A glutamate in a loop, just past a pair of helical methionines, marks this site on an ArsR family transcriptional regulator from Alphaproteobacteria. The binder is an antibody Fv, and its heavy chain (HC) and light chain (LC) both reach that glutamate.

Target: MDIKQTTSAFAALSQTTRLEALRILIKSGADGMLAGDISDMMEVRQNTMSANLSVLLHAGLVRNEREGRSIRYYADFEGLRGVLAFLMEDCCGGSPEKCQPLINEIACAC

Starting design: VH: QVQLVQSGAEVKKPGSSVKVSCKASGYTFTTNYMNWVRQAPGQGLEWMGRVNLDDGETDYAEKFKKRVTITADKSTSTAYMELSSLRSEDTAVYYCARLRVFEEEDTYWGQGTLVTVSS VL: EIVLTQSPDFQSVTPKEKVTITCSANSASSLIYWYQQKPDQSPKLWVHGTTKLASGVPSRFSGSGSGTDFTLTINSLEAEDAATYYCHHKTVDSSTFGGGTKVEIK

The predicted pose of the binder on its target:
């Protein structure tokens, strides 16, 4: 992931509704969640939620699959990994011992 | 923390109107709906409607659609529910509630406002 | 509009025994919420997303179901569990509660 893609990802997450939607999808894991169910759960109108999910999709933070007339969304863990990897690349100016506590905390969360 | 504080109990005559307020604090008022739910004595919960706190858009239950008006004042973080043409069966506790759930969040309910309709 | 039918309306149950509450929708629903309400109190979220316990809810509670049929279970009833339980379904433009199930300690 390059700086342009990483910047796009952060722009996508700079809005509360989109950040919350991504968190819901991360917690849903492999099951994902229907777009309509995300809208219902968050109490966000479907056209507004659809626009927000599209921004996340374009930024590579989520993926989707059509299920009949419905669309199911998933967190895109490759996209998430890429953003985190970009931030952690060459961490602490070549002093890995300074970054190790942070790396351990991030890895432990999963 | 989110708090929803409602106006006090009211006693009304049939045919009149009541307006209950619900002030929200400790949370961003915008982008969420405020719901109104009532409960008659010994009865279940009954959803009346909601208002979008940002743009004032409303949804009403069909049962109340012709008698209820739900509004919001964004500048004071306050929602209002007005029920007109009151009848004795409208005697109930009226709740405002935020029913949206996120990972670390819960639902939030006001303390309830008793409205008694008697002649 | 969705109609939620709870059963039973009332249960009196011996402590430590299992309580089962059902909620049936008249059309398929993806997610159901459950609330606990004690007398003179506001309802409290108990289960969300059909199966997920709200914060502070004891593990003796579980939610299950899909489609039109949903269940709240208390696997070993404690005295503090005596309350009325409501199922709830919401959409972006409407919301519906079940009629409630009152649970008492026998």
């Amino acid at each position: 992931m390059d700086i342009k893609q990483t910047t796009s990802a952060f722009a996508a997450l700079s809005q509360t509704t989109r950040l919350e939607a991504l968190r819901i999808l991360i917690k849903s894991g492999a099951d994902g969640m229907l777009a309509g169910d995300i809208s219902d759960m968050m109490e966000v109108r479907q056209n507004t939620m659809s626009a927000n999910l599209s921004v996340l999709l374009h930024a590579g933070l989520v993926r989707n699959e059509r299920e009949g007339r419905s669309i199911r969304y998933y967190a895109d863990f490759e996209g998430l990994r890429g953003v985190l990897a970009f931030l952690m690349e060459d961490c602490c100016g070549g002093s890995p011992e300074k970054c190790q506590p942070l790396i351990n905390e991030i890895a432990c969360a999963c | 923390q989110v708090q929803l504080v409602q106006s006090g109990a009211e006693v009304k005559k049939p045919g009149s109107s009541v307006k209950v307020s619900c002030k929200a604090s400790g949370y961003t008022f915008t982008t969420n709906y405020m719901n109104w739910v009532r409960q008659a004595p010994g009865q279940g919960l009954e959803w009346m409607g909601r208002v979008n706190l940002d743009d004032g858009e409303t949804d009403y239950a069909e049962k109340f659609k012709k008698r209820v008006t739900i509004t919001a004042d964004k500048s004071t973080s306050t929602a209002y529910m007005e029920l007109s043409s009151l009848r004795s069966e409208d005697t109930a506790v009226y709740y405002c509630a935020r029913l949206r759930v996120f990972e670390e969040e819960d639902t939030y309910w006001g303390q309830g406002t008793l409205v008694t309709v008697s002649s | 509009e969705i109609v939620l039918t709870q059963s039973p309306d009332f249960q009196s149950v011996t402590p430590k025994e299992k309580v089962t509450i059902t909620c049936s929708a008249n059309s398929a629903s993806s997610l159901i919420y459950w609330y606990q309400q004690k007398p003179d109190q506001s309802p409290k979220l108990w289960v969300h997303g059909t199966t997920k316990l709200a914060s502070g809810v004891p593990s003796r509670f579980s939610g299950s179901g899909s489609g039109t049929d949903f269940t709240l279970t208390i696997n070993s009833l404690e005295a503090e569990d005596a309350a009325t339980y409501y199922c709830h379904h919401k959409t972006v433009d409407s919301s519906t509660f079940g009629g409630g199930t009152k649970v008492e300690i026998k």

All structures and outcomes here are computed rather than measured, with each effect resting on how a predicted interface scores. Numbering is sequential along each chain and follows no antibody scheme. Binder residues carry HC or LC, and unprefixed residues belong to the target.

The starting design is the first baseline. The loop glutamate, Glu43, packs against HC Tyr33 and forms a salt bridge with LC Lys90. CDR-H3 meets the helix bearing Glu20, Arg23, Ile24 and Lys27, while CDR-L3 lies along Ser39 to Val44.

## Variant 1: HC 99 and 103

HC Leu99→Pro + HC Glu103→Arg scores far below the baseline. HC Leu99 only grazes Glu43, but HC Glu103 forms salt bridges with Arg23 and Lys27. The variant has no reliable pose, so the cause is an inference: arginine may repel that basic pair, and proline may distort CDR-H3.

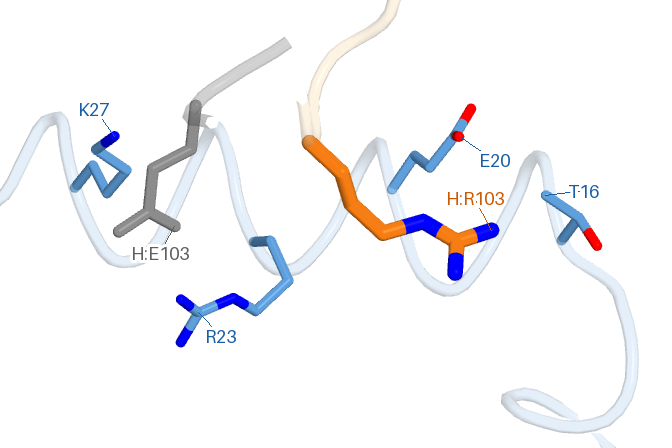
HC Glu103→Arg laid onto the baseline pose near Glu20, Arg23 and Lys27, with the old side chain gray, the new one orange and target residues blue. Only one of the repeated predictions is pictured each time, with dashes for its possible hydrogen bonds; the text goes by what most predictions agree on, which may be fewer bonds.

## Variant 2: HC 99 and 101

HC Leu99→Asn + HC Val101→Leu scores below the baseline. Both positions gain contact, the asparagine hydrogen-bonding to Glu43 and the new leucine resting against Met41 and Met42. However, the pose shifts, separating HC Arg100 from its salt-bridge partner Glu20 and HC Phe102 from Ile24. Those losses may outweigh the gains.

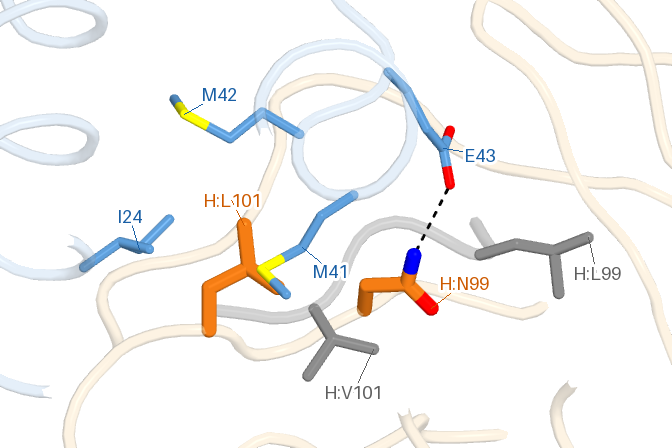
HC Leu99→Asn + HC Val101→Leu beside Ile24, Met41, Met42 and Glu43.

## Variant 3: HC 100, 101 and 103

With HC Arg100→Tyr + HC Val101→Leu + HC Glu103→Ser, the design scores below the baseline. The tyrosine lies against Met41 and Met42, but neither the leucine nor the serine holds a contact. The salt bridges to Glu20, Arg23 and Lys27 disappear together, which plausibly loosens CDR-H3 from that helix.

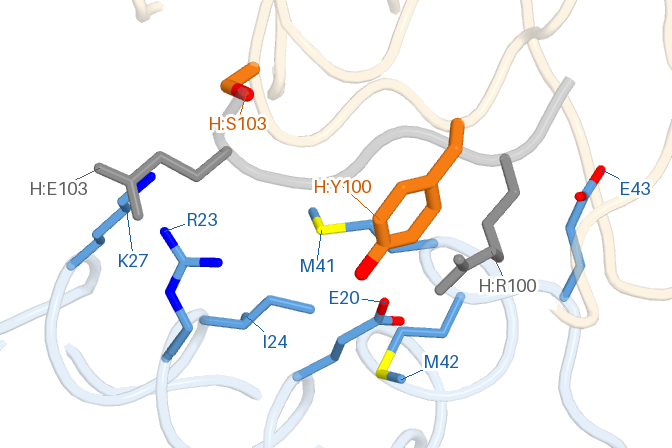
HC Arg100→Tyr + HC Glu103→Ser with Glu20, Arg23, Lys27, Met41 and Met42.

## Variant 4: CDR-H1 and CDR-L1

HC Asn32→Thr + HC Tyr33→Lys + LC Ser30→Pro scores far below the baseline and cannot be placed with confidence. HC Asn32 has no stable contact to lose. The other mutations remove the ring against Glu43 and the serine that hydrogen-bonds to Asp37, and either could be responsible.

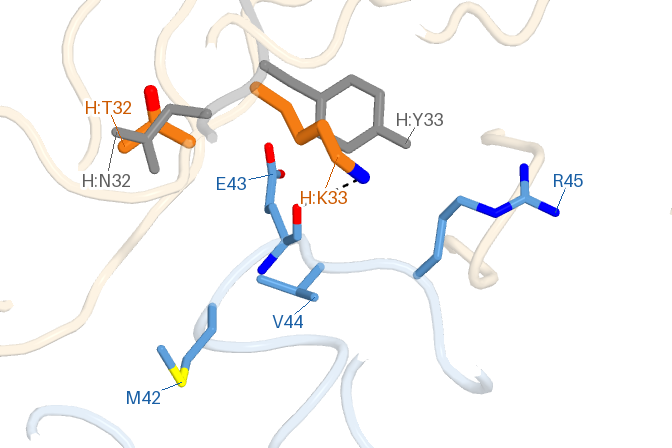
HC Asn32→Thr + HC Tyr33→Lys near Met42, Glu43, Val44 and Arg45.

## Variant 5: CDR-H3 and CDR-L3

HC Phe102→Asn + LC Thr91→Asn scores about level with the baseline and is not kept. HC Asn102 only brushes Glu20 and Ile24, where the phenylalanine packs, and LC Asn91 likewise eases off Asp40. New hydrogen bonds may compensate, one from HC Asn35 to Glu43 and one between the backbones of HC Val101 and Met41.

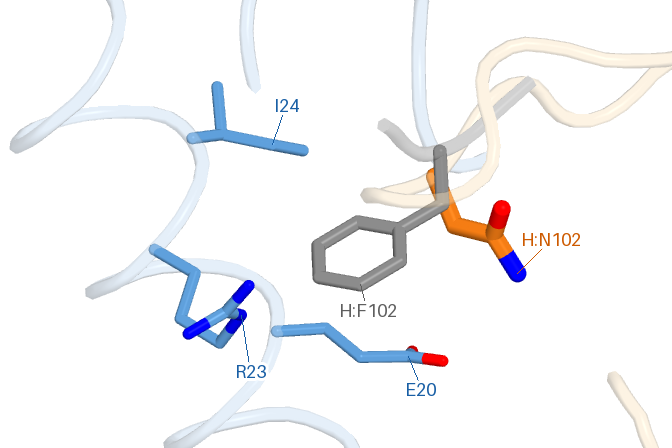
HC Phe102→Asn facing Glu20, Arg23 and Ile24.

## Variant 6: CDR-H1, CDR-H2 and CDR-L3

The combination HC Tyr33→Glu + HC Asp55→Ser + LC Val92→Thr scores far below the baseline, with no dependable pose. A carboxylate replacing the ring beside Glu43 would be expected to repel it. Threonine also adds polarity where the valine touches Ser39 and Val44, whereas HC Asp55 has no lasting contact.

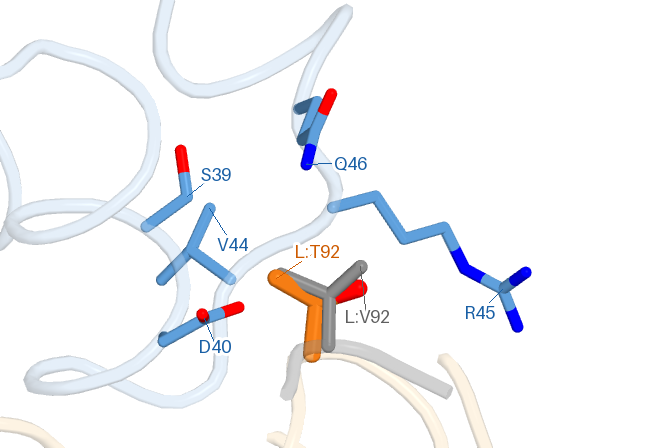
LC Val92→Thr near Ser39, Asp40, Val44 and Arg45.

## Variant 7: Aromatics on both chains

HC Asp55→Tyr + HC Phe102→Tyr + LC Tyr33→Trp scores below the baseline. Each side chain grows, including the one against Glu20 and Ile24 (HC 102) and the one skimming Met41 (LC 33). Crowding is possible, but the pose is too uncertain to explain the result.

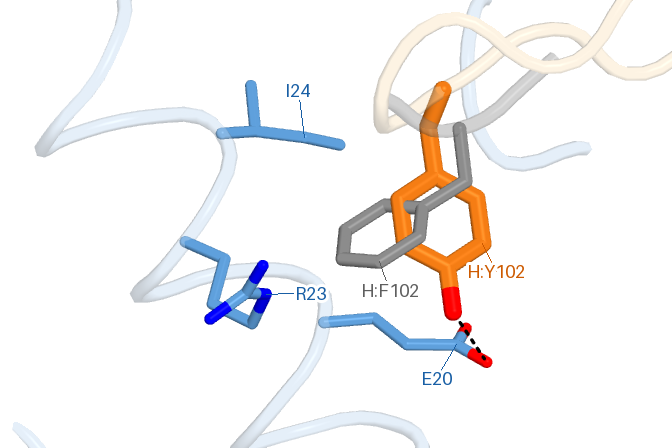
HC Phe102→Tyr beside Glu20, Arg23 and Ile24.

## Variant 8: HC 30 and LC 92

HC Thr30→Ile + LC Val92→Tyr scores above the baseline, and both mutations carry forward. LC Tyr92 keeps the valine's backbone hydrogen bond to Asp40, while its packing moves from Ser39 and Val44 to Glu43, Val44 and Arg45. A broad ring can cover the aliphatic parts of these loop side chains. It is the likelier contributor, since HC 30 makes no steady contact before or after, though neither mutation is tested alone.

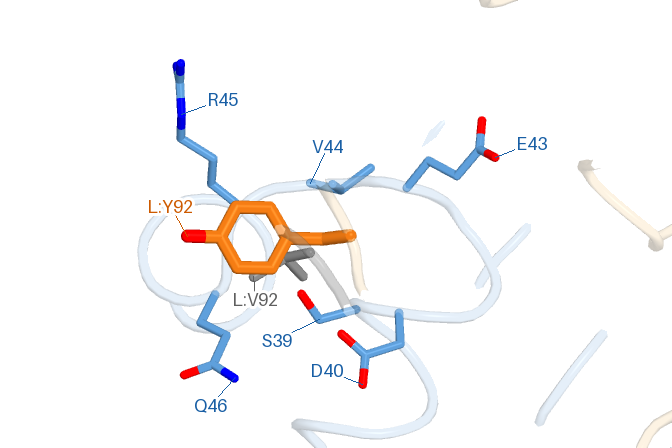
LC Val92→Tyr with Ser39, Asp40, Glu43, Val44 and Arg45.

## Variant 9: HC 30, 100 and 105

Adding HC Ile30→Val + HC Arg100→Tyr + HC Glu105→Tyr gives a design that scores above the baseline and replaces it. HC Tyr100 trades the salt bridge with Glu20 for a hydrogen bond and packs against Glu20, Met41 and Met42, a good chemical match for an acid beside methionines. HC Val30 now reaches Glu20, while HC Tyr105 only grazes Glu20 and Arg23.

Elsewhere, HC Thr31 hydrogen-bonds to Glu43 and HC Phe102 extends onto Arg23 and Lys27, although HC Glu103 loses its salt bridge to Arg23. HC Tyr100 also appears in variant 3, which removes HC Glu103, so any benefit probably depends on its neighbours.

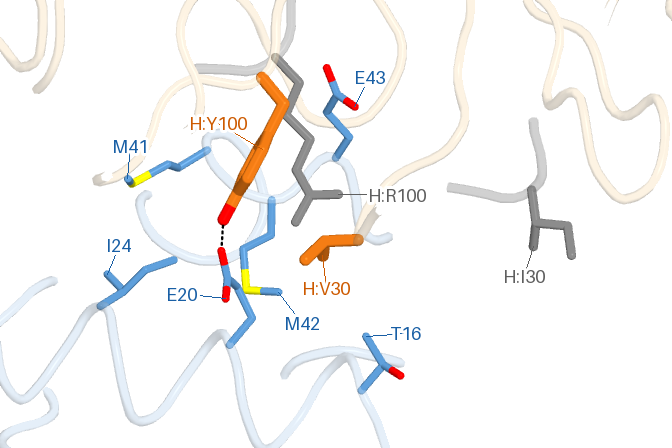
HC Ile30→Val + HC Arg100→Tyr around Glu20, Met41, Met42 and Glu43.

## Variant 10: HC 102 and LC 92

HC Phe102→Ser + LC Tyr92→Arg scores below the new baseline. The arginine forms a salt bridge with Asp40 and hydrogen bonds to Ser39, Gln46 and the Gly36 backbone, but gives up packing against Glu43 and Val44. The serine retains almost none of the phenylalanine's contact. Added polar bonds apparently do not make up for the two rings.

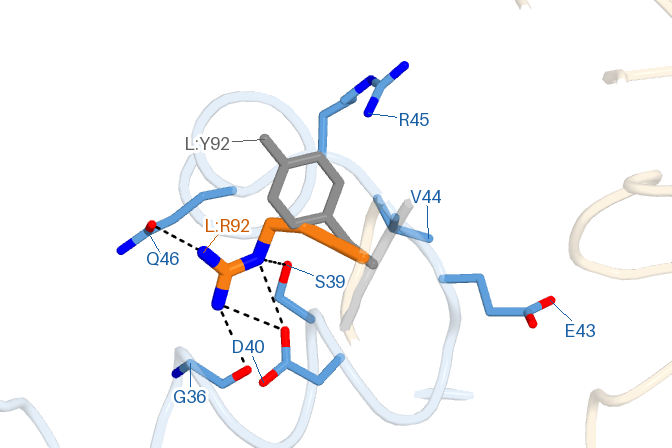
LC Tyr92→Arg among Gly36, Ser39, Asp40, Arg45 and Gln46.

## Variant 11: HC 30 and 50

The pair HC Val30→Ser + HC Arg50→Thr scores below the baseline. The serine swaps packing against Glu20 for a hydrogen bond and touches Thr16 and Thr17. The threonine removes a positive charge at the edge of Glu43, which also loses its bond to HC Thr31. Poorer support for that glutamate may explain the drop.

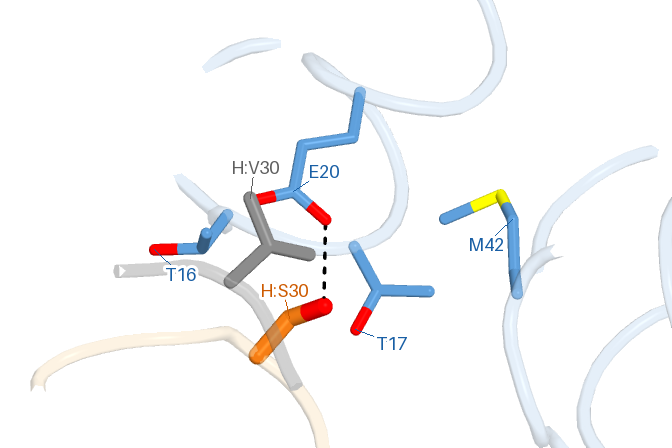
HC Val30→Ser near Thr16, Thr17, Glu20 and Met42.

## Variant 12: CDR-H3 and LC 90

HC Phe102→Pro + HC Glu103→Met + LC Lys90→Arg scores below the baseline. LC Arg90 preserves the lysine's bonds to Glu43 and the Met41 backbone, which suggests the cost lies in CDR-H3. There, proline covers only Ile24 and Met41, methionine cannot form the Lys27 salt bridge, and HC Tyr100 loses its hydrogen bond to Glu20.

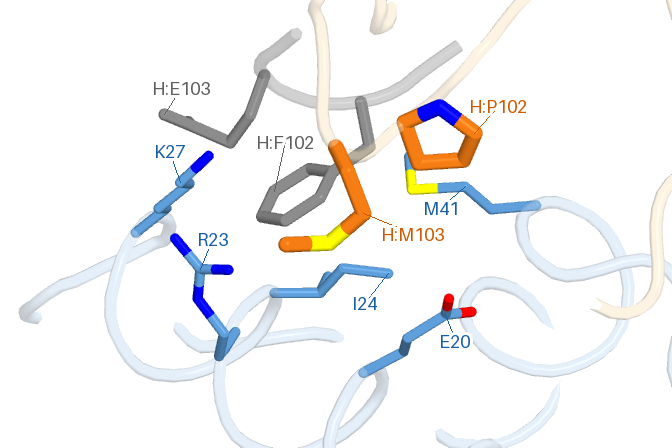
HC Phe102→Pro + HC Glu103→Met with Glu20, Arg23, Ile24, Lys27 and Met41.

## Variant 13: HC 99 and 102

With HC Leu99→Asn + HC Phe102→Val, the design scores far below the baseline. Glu43 gains bonds from HC Asn99, HC Asn35 and HC Arg50. The valine's backbone bonds to Arg23, but it packs only against Glu20, from which HC Val30 and HC Tyr100 disengage. As in variant 2, gains at Glu43 seem unable to offset losses along the helix.

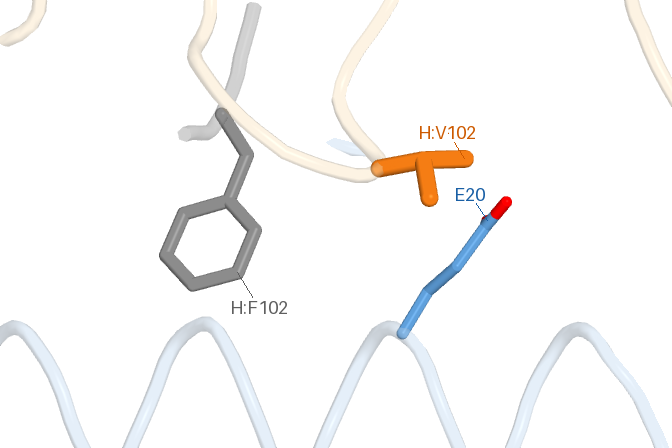
HC Phe102→Val beside Glu20, with the baseline binder laid onto the new pose.

## Variant 14: HC 99, LC 30 and LC 92

HC Leu99→Pro + LC Ser30→Ala + LC Tyr92→Asn scores far below the baseline. Proline packs against Glu43, but alanine forfeits the Asp37 hydrogen bond. Asparagine adds a bond to Asp40 while leaving Glu43 and Val44. HC Tyr100 again loses its bond to Glu20, so the cost may be spread across both chains.

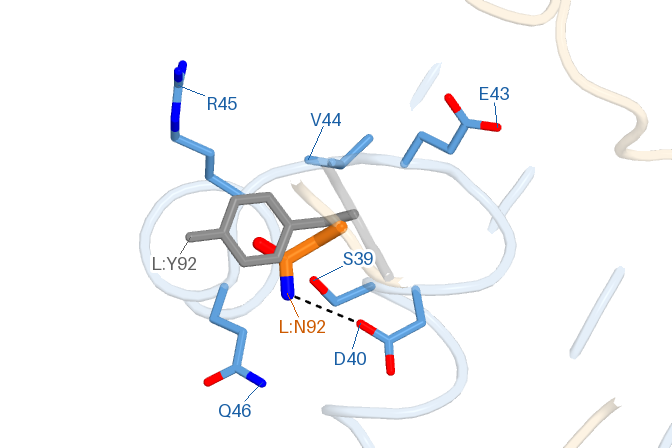
LC Tyr92→Asn with Ser39, Asp40, Glu43, Val44 and Arg45.

## Variant 15: HC 30 and 102

HC Val30→Thr + HC Phe102→Tyr, each introducing a hydroxyl, scores below the baseline. Threonine gains hydrogen bonds to Glu20, while HC Tyr100 stops packing there. HC Tyr102 lacks the phenylalanine's contact with Lys27 and Met41, and the salt bridge from HC Glu104 to Arg23 breaks. Extra polarity may unsettle this closely packed patch.

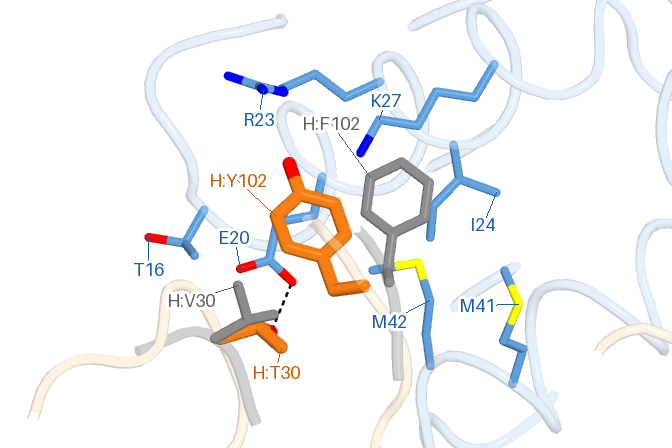
HC Val30→Thr + HC Phe102→Tyr near Glu20, Arg23, Ile24, Lys27 and Met41.

## Variant 16: HC 50, HC 104 and LC 92

HC Arg50→Asn + HC Glu104→Asp + LC Tyr92→Lys scores far below the baseline. No trustworthy pose is available to explain it. Candidates include the charge removed near Glu43, a shorter acid that may miss Arg23, and the loss of the ring over the target loop.

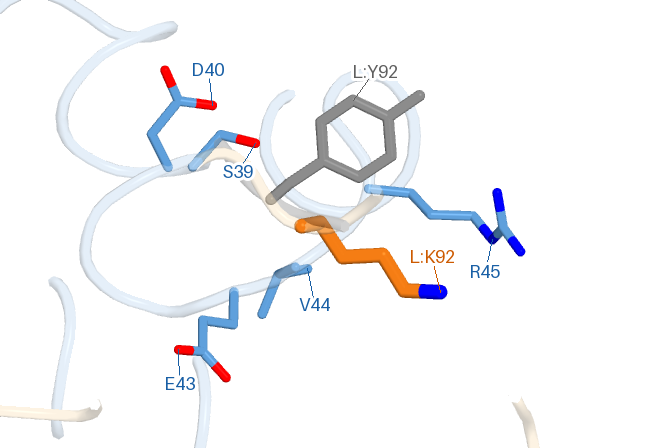
LC Tyr92→Lys beside Asp40, Glu43, Val44 and Arg45.

## Variant 17: HC 29, 30 and 102

Together, HC Phe29→Ser + HC Val30→Thr + HC Phe102→Gly score far below the baseline and leave the pose unresolved. Glycine removes the side chain spanning Glu20, Arg23, Ile24, Lys27 and Met41, and threonine adds polarity beside Glu20. HC Phe29 hardly reaches Thr16, but it may support the shape of CDR-H1.

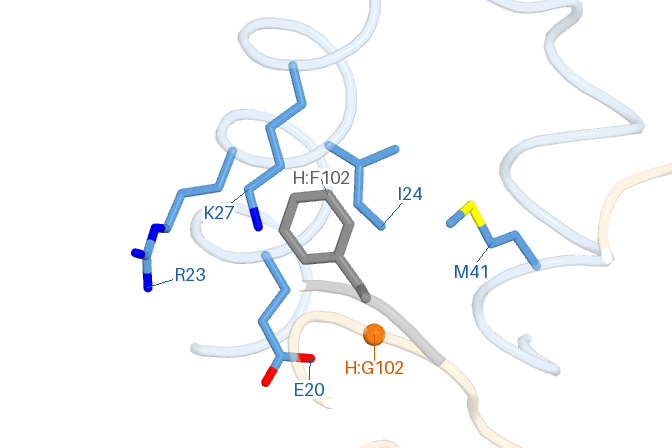
HC Phe102→Gly facing Glu20, Arg23, Ile24, Lys27 and Met41.

## Variant 18: HC 33, HC 100 and LC 90

HC Tyr33→Asn + HC Tyr100→Leu + LC Lys90→Tyr scores far below the baseline. The asparagine still touches Glu43, but the leucine keeps only Met41. LC Tyr90 lies against Asp40, Met41 and Glu43 without the lysine's salt bridge or its bond to the Met41 backbone. Packing alone seems a poor substitute for those polar links.

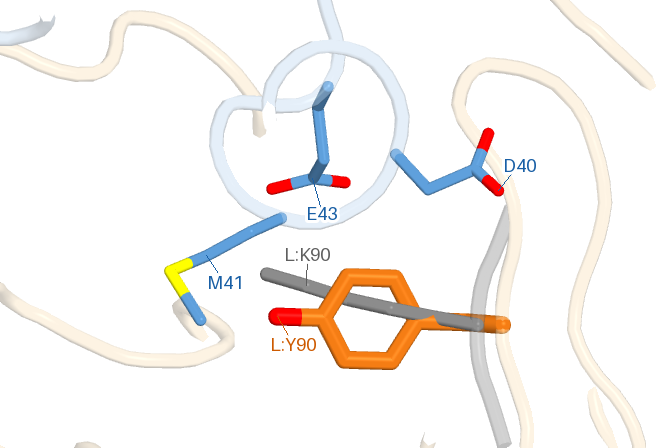
LC Lys90→Tyr with Asp40, Met41 and Glu43.

## The resulting design and what the site favors

The best design is variant 9: VH: QVQLVQSGAEVKKPGSSVKVSCKASGYTFVTNYMNWVRQAPGQGLEWMGRVNLDDGETDYAEKFKKRVTITADKSTSTAYMELSSLRSEDTAVYYCARLYVFEEYDTYWGQGTLVTVSS VL: EIVLTQSPDFQSVTPKEKVTITCSANSASSLIYWYQQKPDQSPKLWVHGTTKLASGVPSRFSGSGSGTDFTLTINSLEAEDAATYYCHHKTYDSSTFGGGTKVEIK

It carries HC Thr30→Val + HC Arg100→Tyr + HC Glu105→Tyr + LC Val92→Tyr and scores far above the start, with moderate confidence in its predicted interface.

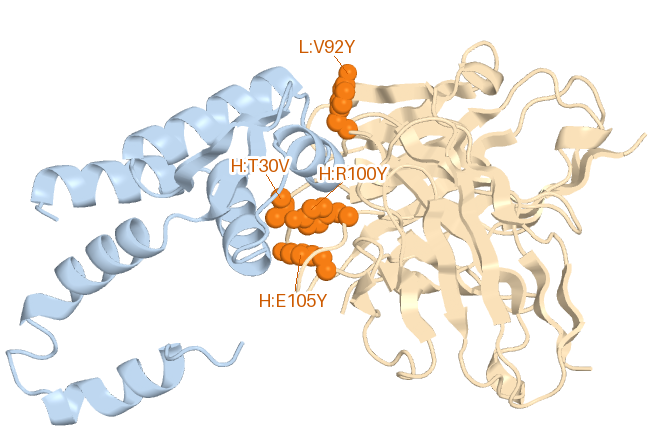
The final complex, with the target pale blue, the binder pale orange and side chains that differ from the start as orange spheres.

Every variant combines mutations, so preferences at single positions remain inferences. The predictions favor aromatic packing across the site: HC Tyr100 between Glu20 and the methionines, HC Phe102 over Ile24 and its neighbours, HC Tyr33 against Glu43, and LC Tyr92 along Glu43 to Arg45. A small nonpolar residue at HC 30 adds contact with Glu20.

Around these, they favor matched polar partners: a positive side chain at LC 90 for Glu43, hydroxyls at HC 31 and LC 30 for Glu43 and Asp37, and glutamates at HC 57, HC 103 and HC 104 for Arg45, Lys27 and Arg23.

The predictions disfavor every variant that replaces HC Tyr33, HC Leu99 or HC Glu103, even though the leucine scarcely meets the target. HC 102 tolerates asparagine in variant 5, but once the phenylalanine spans the wider patch, every variant replacing it scores lower. For better predicted binding, avoid placing like charges opposite Glu43 or the Arg23 and Lys27 pair, putting proline at HC 99 or HC 102, and trading broad ring contacts for extra hydrogen bonds.